# Side-chain swaps in a nanobody against a phosphate-binding protein

The target was the phosphate ABC transporter substrate-binding protein from uncultured Pseudoteredinibacter sp.

Target sequence: MFKKLSLIAATIAAFSSSACFADLAVITHPSASINASKAEVSALFLGKSKSLGGQKLTPIDQEEGSPSRDQFYQLLSNKNPSQLNAYWARIVFTGKGQPPKALMDDSEVKEFVASNTDSIAYIDSGEVDDSVKVIMTVK

Starting nanobody, numbered sequentially along the chain: EVQLVESGGGLVQTGGSLRLSCTASGSISRYIAMGWYRQVPGTQYELVAGIPSPDDTFYEDSVKGRFTISRDNAKNTLYLQMNSLKPEDTGMYYCAGLGYNLKIDSWGQGTQVTVSS

Folding the sequences together gives this model.
């Protein structure tokens, strides 16, 4: 008799719990002191502003295909991937700007933010550690 | 990469019309945005008309109401209908496409539009 039958079923339930815990953390360098709204963070990542709470911050995005990217723009900007692409296409095509620099995933943007005092990014809340400061959590 | 080839330019009188075509060597469905740029010699390229997404259009203020852009994915062709042409519309017209990686593909040789007084 194999002992792994019941444990496998419990593992599947844990994945459902993970979906319920899919909160995002907006992160900065630990030295930052930023007070900002969701609308202000959204505006920064959409290139509508260059500062947050009176401080110039460089938004660091994640590459297409990152789970955190799709969730971030849906939650903060009400944009699905197609709408986000259309937003940037208009700006790039008319020569009015460029999207933020993108790194591969949560781990890369976290490492970048930990090393760059004027940067801001987003990661899964479960990926937060002492290397970064959380300025807000988005549900 | 897909090649884009412009055609349909020529010499017309003020008030005349031209229809530009941009034919692709492959599927233009790879492009999220397509458009027409123009250049007067010695100046920068400017976006004249564009389709930044399937349900959106852009027109430079000076061409609104006179130019109509359209995209036919089945024919892999982008069109620019230019009506009520003015001498200031004179220039080399280039077709461009923007992929989902948000990069503009290279331009062809263009098609010359010349509007005489």
């Amino acid at each position: 008799m194999f002992k792994k039958l019941s444990l496998i079923a419990a593992t599947i339930a844990a994945f459902s719990s993970s979906a319920c815990f899919a909160d995002l953390a907006v992160i900065t360098h630990p030295s930052a002191s930023i007070n900002a709204s969701k609308a202000e963070v959204s505006a920064l990542f959409l290139g509508k502003s260059k500062s947050l709470g009176g401080q110039k911050l460089t938004p660091i995005d994640q590459e297409e295909g990152s789970p955190s990217r799709d969730q971030f723009y849906q939650l903060l900007s009400n944009k699905n991937p197609s709408q986000l692409n259309a937003y940037w296409a208009r700006i790039v095509f008319t020569g009015k700007g460029q999207p933020p620099k993108a790194l591969m995933d949560d781990s890369e943007v976290k490492e970048f933010v930990a090393s760059n005092t004027d940067s801001i990014a987003y990661i899964d809340s479960g990926e937060v550690d002492d290397s970064v400061k959380v300025i807000m959590t988005v549900k | 990469e897909v090649q884009l080839v412009e055609s349909g330019g020529g010499l017309v009188q003020t008030g005349g019309s031209l229809r530009l075509s941009c034919t692709a060597s492959g599927s233009i469905s790879r492009y999220i945005a397509m458009g027409w740029y123009r250049q007067v010699p010695g100046t920068q390229y400017e976006l004249v008309a564009g389709i930044p997404s399937p349900d959106d259009t852009f027109y430079e203020d000076s061409v609104k109401g006179r130019f109509t852009i359209s995209r036919d994915n089945a024919k892999n062709t982008l069109y620019l209908q230019m009506n009520s042409l003015k001498p200031e519309d004179t220039g080399m017209y280039y077709c461009a496409g923007l992929g989902y990686n948000l990069k503009i593909d290279s331009w062809g040789q263009g098609t010359q539009v010349t509007v005489s007084s």

All structures and binding effects described here were computed, and none was measured in an experiment.

## 1. L98→S/L102→F

The CDR3 swaps L98→S/L102→F ranked far worse than the starting design. Binder L98 had rested against target A89 and F93, and binder L102 against target W88 and P99, but the variant could not be placed reliably. Putting a small polar serine against a nonpolar patch was a plausible cause, although the swaps were not separated.

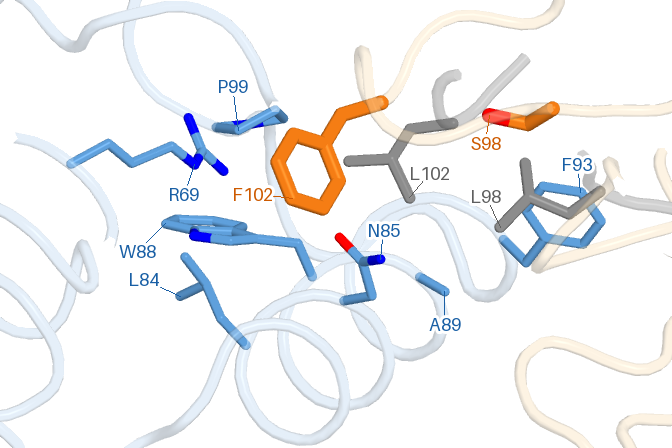
L98→S/L102→F, with old side chains in gray, new ones in orange, and target residues including W88, A89, F93 and P99 in blue. Dashes in these pictures mark polar contacts in a single prediction; only those that persist from model to model count as bonds in the text.

## 2. L98→V/Y100→K

L98→V/Y100→K, also in CDR3, came out ahead in the prediction and became the running best. Binder V98 kept the contacts with target A89 and F93 and added V92. Where binder Y100 had only grazed target E64 and N85, the positively charged K100 formed a salt bridge with E64. Binder I104 lost its packing against target F93. Either swap, or both, could have supplied the gain.

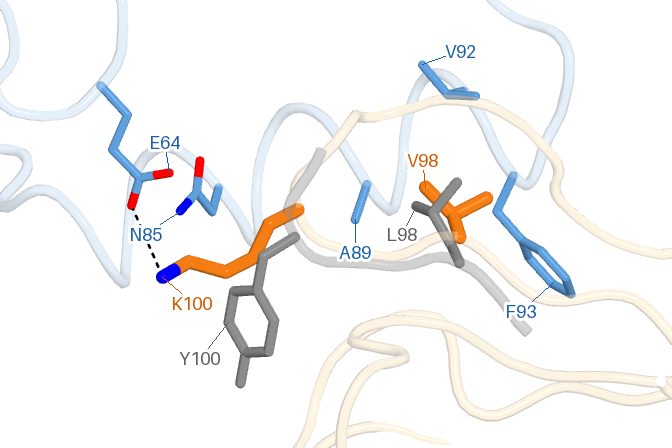
L98→V/Y100→K beside target E64, N85, A89, V92 and F93.

## 3. G50→V/L102→V

G50→V/L102→V was predicted to be very harmful. Binder G50, in CDR2, had lain at the edge of target F93, while binder L102 had covered target W88, A89 and P99. No dependable complex emerged after the swaps. Valine may have been too bulky at position 50, too short at 102, or both.

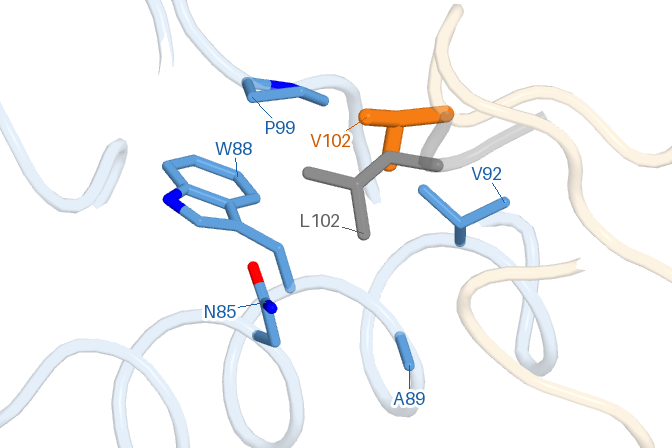
L102→V near target W88, A89 and P99.

## 4. P54→A/I104→V

P54→A/I104→V ranked worse than the running best. Neither residue at CDR2 position 54 touched the target consistently. In CDR3, I104 had brushed target V92, whereas V104 settled against target F93, and binder V98 lost its contact with target A89. That loss or a more flexible CDR2 might have accounted for the decline.

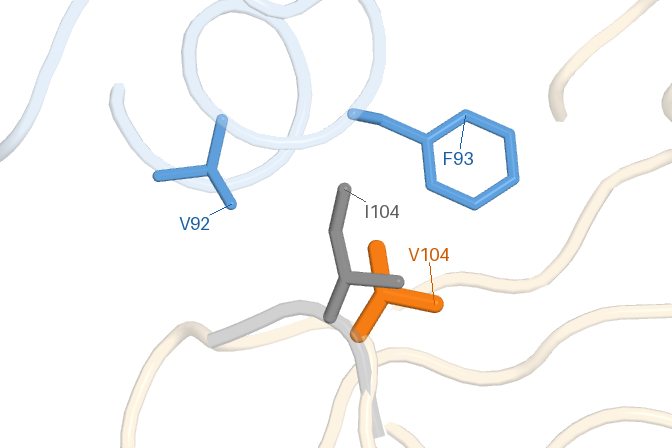
I104→V beside target V92 and F93.

## 5. A96→M

A96→M, at the base of CDR3, came out far behind in the prediction. The alanine had made only marginal contact with target F93, and with methionine the binding geometry became uncertain. The longer side chain may not have fitted the available space.

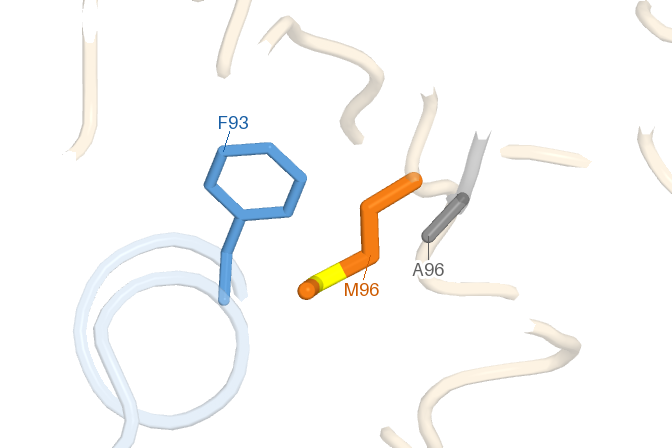
A96→M next to target F93.

## 6. A96→D/I104→L

A96→D/I104→L was predicted to be harmless, but offered no gain and was not kept. Binder D96, like the alanine, only skimmed target F93. Binder L104 lightly touched target V92 and F93, much as I104 had touched V92. These peripheral contacts apparently tolerated modest changes, even an added charge.

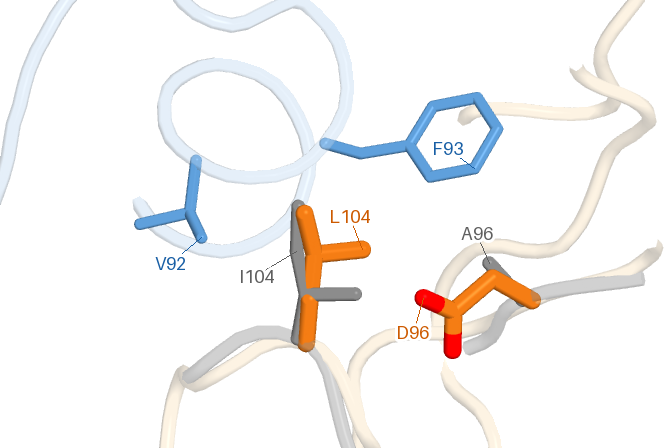
A96→D/I104→L with target V92 and F93.

## 7. A33→L

The CDR1 swap A33→L ranked better and was carried into the running best. Alanine had already met target A89 and F93, and leucine extended that contact to R90 on the same helix. The salt bridge between binder D56 and target R90 disappeared, suggesting that the added nonpolar packing more than repaid its loss.

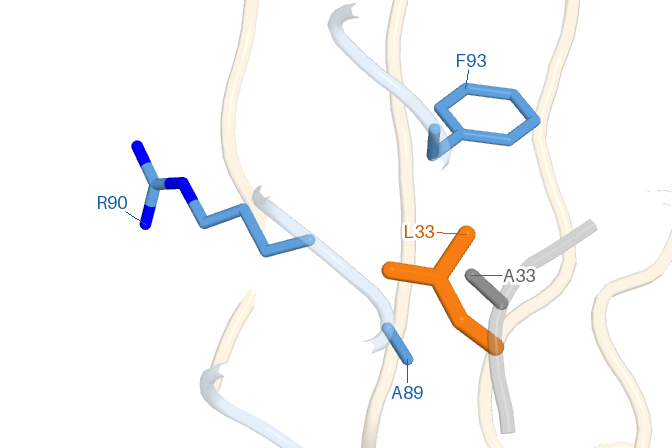
A33→L against target A89, R90 and F93.

## 8. F58→Y

F58→Y, in CDR2, came out behind the new running best in the prediction. Both rings lay against target R90, F93 and T94, so the contacts did not explain the difference. One possibility was a cost for partly burying the tyrosine hydroxyl.

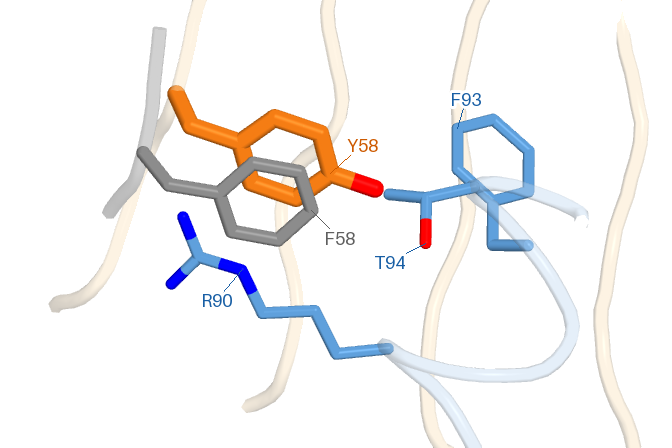
F58→Y beside target R90, F93 and T94.

## 9. I104→V

I104→V alone ranked about level with the running best and was not adopted. In this background binder I104 leaned on target F93, and valine did the same. The extra carbon of isoleucine seemed to contribute little.

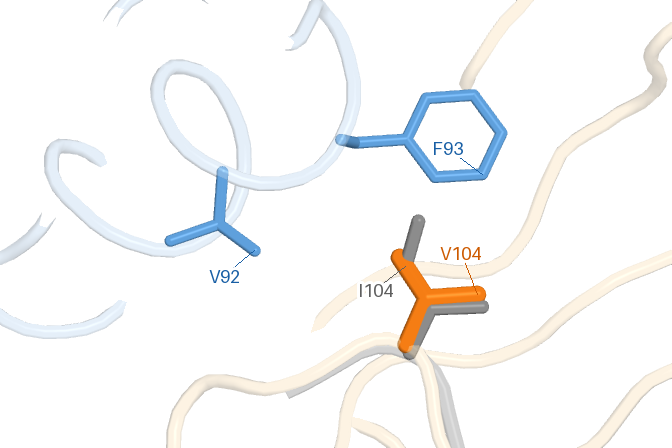
I104→V near target V92 and F93.

## 10. G50→R

With G50→R, the candidate ranked far worse. Glycine had scarcely reached target F93, whereas arginine pressed against both F93 and R90, bringing its positive charge close to that of R90. Binder F58 also lost its contacts with target R90, F93 and T94. Repulsion and crowding were likely causes, and crowding would also fit the result with valine in candidate 3.

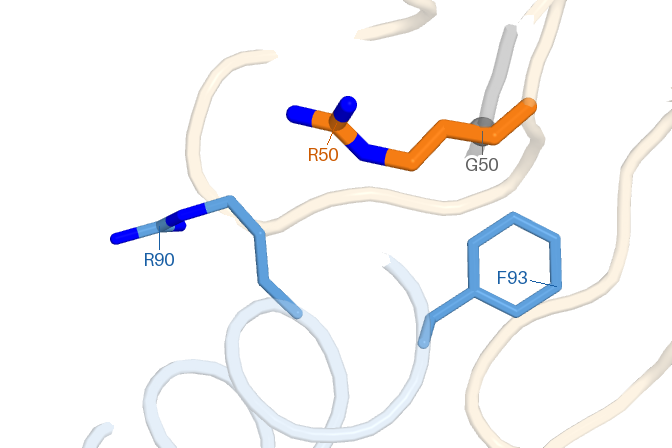
G50→R next to target R90 and F93.

## 11. F58→N

F58→N was predicted to be strongly harmful. Phenylalanine had spanned target R90, F93 and T94, but asparagine made no lasting contact with the target. A short polar amide presumably could not replace the broad nonpolar face of the ring.

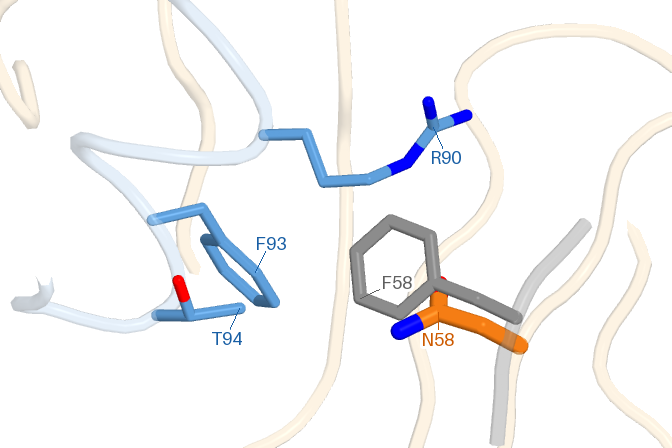
F58→N with target R90, F93 and T94.

## 12. F58→Y/K103→M

F58→Y/K103→M fell far behind in the prediction. Binder Y58 retained the contacts with target R90, F93 and T94, and CDR3 position 103 only grazed target V92 before and after. Because F58→Y alone had cost less, replacing the lysine probably added to the penalty, for reasons the contacts did not reveal.

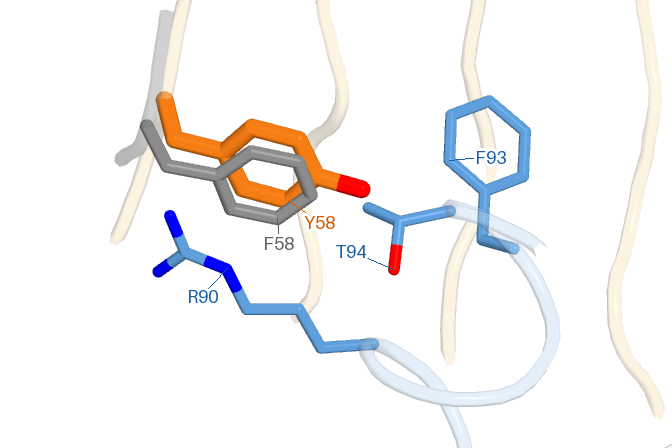
F58→Y against target R90, F93 and T94.

## 13. L33→F/L102→V

L33→F/L102→V ranked far worse than the running best. Binder L33 had fitted against target A89, R90 and F93, and binder L102 against target W88, A89 and P99. The variant gave no trustworthy bound arrangement. L102→V had now appeared in two poor candidates, but never alone, and an oversized ring at position 33 was also a plausible cause.

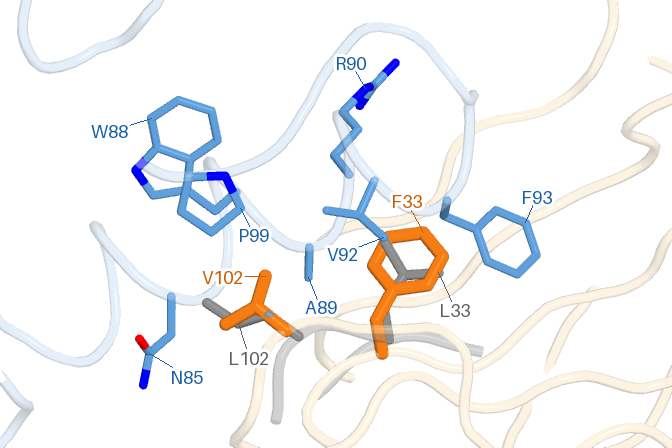
L33→F/L102→V among target W88, A89, R90, F93 and P99.

## 14. F58→L

F58→L was predicted to be harmful. Leucine preserved the contacts with target R90 and F93 but no longer reached T94. Binder D56 regained its salt bridge with target R90, which evidently did not compensate. The loss was milder than with asparagine, consistent with a nonpolar side chain doing part of the ring's work.

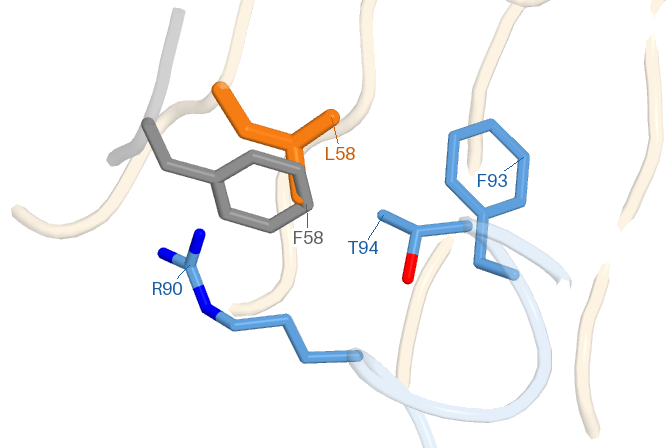
F58→L beside target R90, F93 and T94.

## 15. F58→W/K103→Q

F58→W/K103→Q came out far behind in the prediction. Tryptophan met target R90, F93 and T94 as phenylalanine had, and glutamine, like lysine, stayed at the fringe of target V92. These unchanged contacts offered no explanation. The larger ring or, as in candidate 12, the loss of binder K103 may have been responsible.

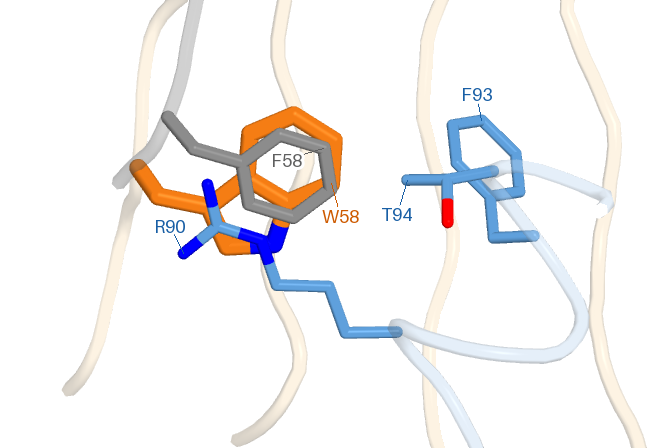
F58→W near target R90, F93 and T94.

## 16. P52→V/L102→F

P52→V/L102→F was predicted to be helpful and became the running best. In CDR2, P52 had lacked a stable target contact in the preceding running best, whereas V52 reached target A86. Binder F102 kept leucine's contacts with target W88, A89 and P99 and added N85. Interactions seen in candidate 2 also returned: binder V98 met target V92, and binder K100 formed its salt bridge with target E64.

Broader coverage of the helix probably helped, though neither swap could be credited alone. Since phenylalanine was accommodated at position 102 here, L98→S became the likelier source of trouble in candidate 1.

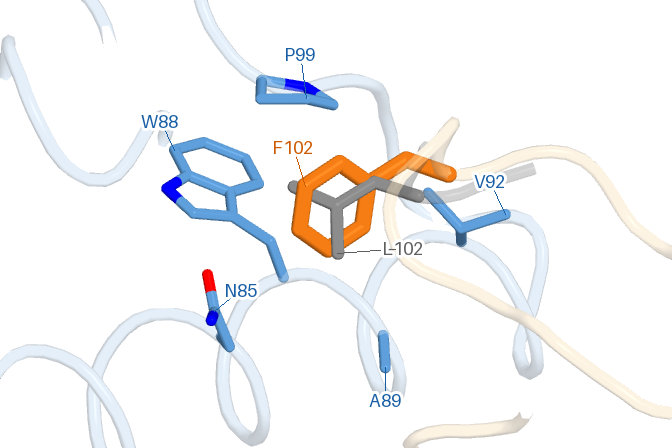
L102→F with target N85, W88, A89, V92 and P99.

## Final design and the target's preferences

Candidate 16 was the best overall and ranked far better than the start in the prediction. It carried A33→L/P52→V/L98→V/Y100→K/L102→F.

Final sequence: EVQLVESGGGLVQTGGSLRLSCTASGSISRYILMGWYRQVPGTQYELVAGIVSPDDTFYEDSVKGRFTISRDNAKNTLYLQMNSLKPEDTGMYYCAGVGKNFKIDSWGQGTQVTVSS

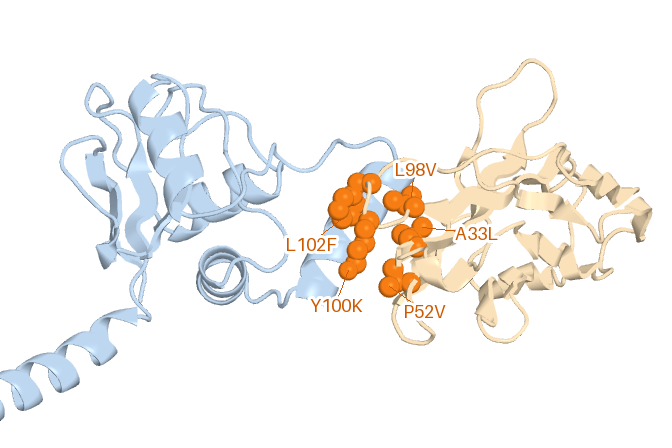
The final complex, with the target in pale blue, the binder in pale orange and side chains that differ from the start as orange spheres.

The predictions favored nonpolar coverage of the target's helical surface from N85 to T94, centered on F93. Binder L33, F58 and V98 surrounded that ring together with framework residues L47 and Y37, the latter also hydrogen-bonding to its backbone. Single swaps gave the firmest evidence: leucine was preferred to alanine at binder position 33, and phenylalanine to tyrosine, leucine or asparagine at 58.

Paired swaps supported a compact hydrophobic residue at binder position 98, valine at 52 against target A86, a large nonpolar side chain at 102 against target W88 and P99, and a positive charge at 100 opposite target E64. Binder I32 added contact with target N85 and A89, while binder position 104 could accept other aliphatic residues.

The predictions argued against replacing binder G50, especially with a positive charge beside target R90, and against methionine at 96 or a small polar residue at 58. Less directly, they also disfavored serine at 98, phenylalanine at 33, valine at 102 and the loss of binder K103.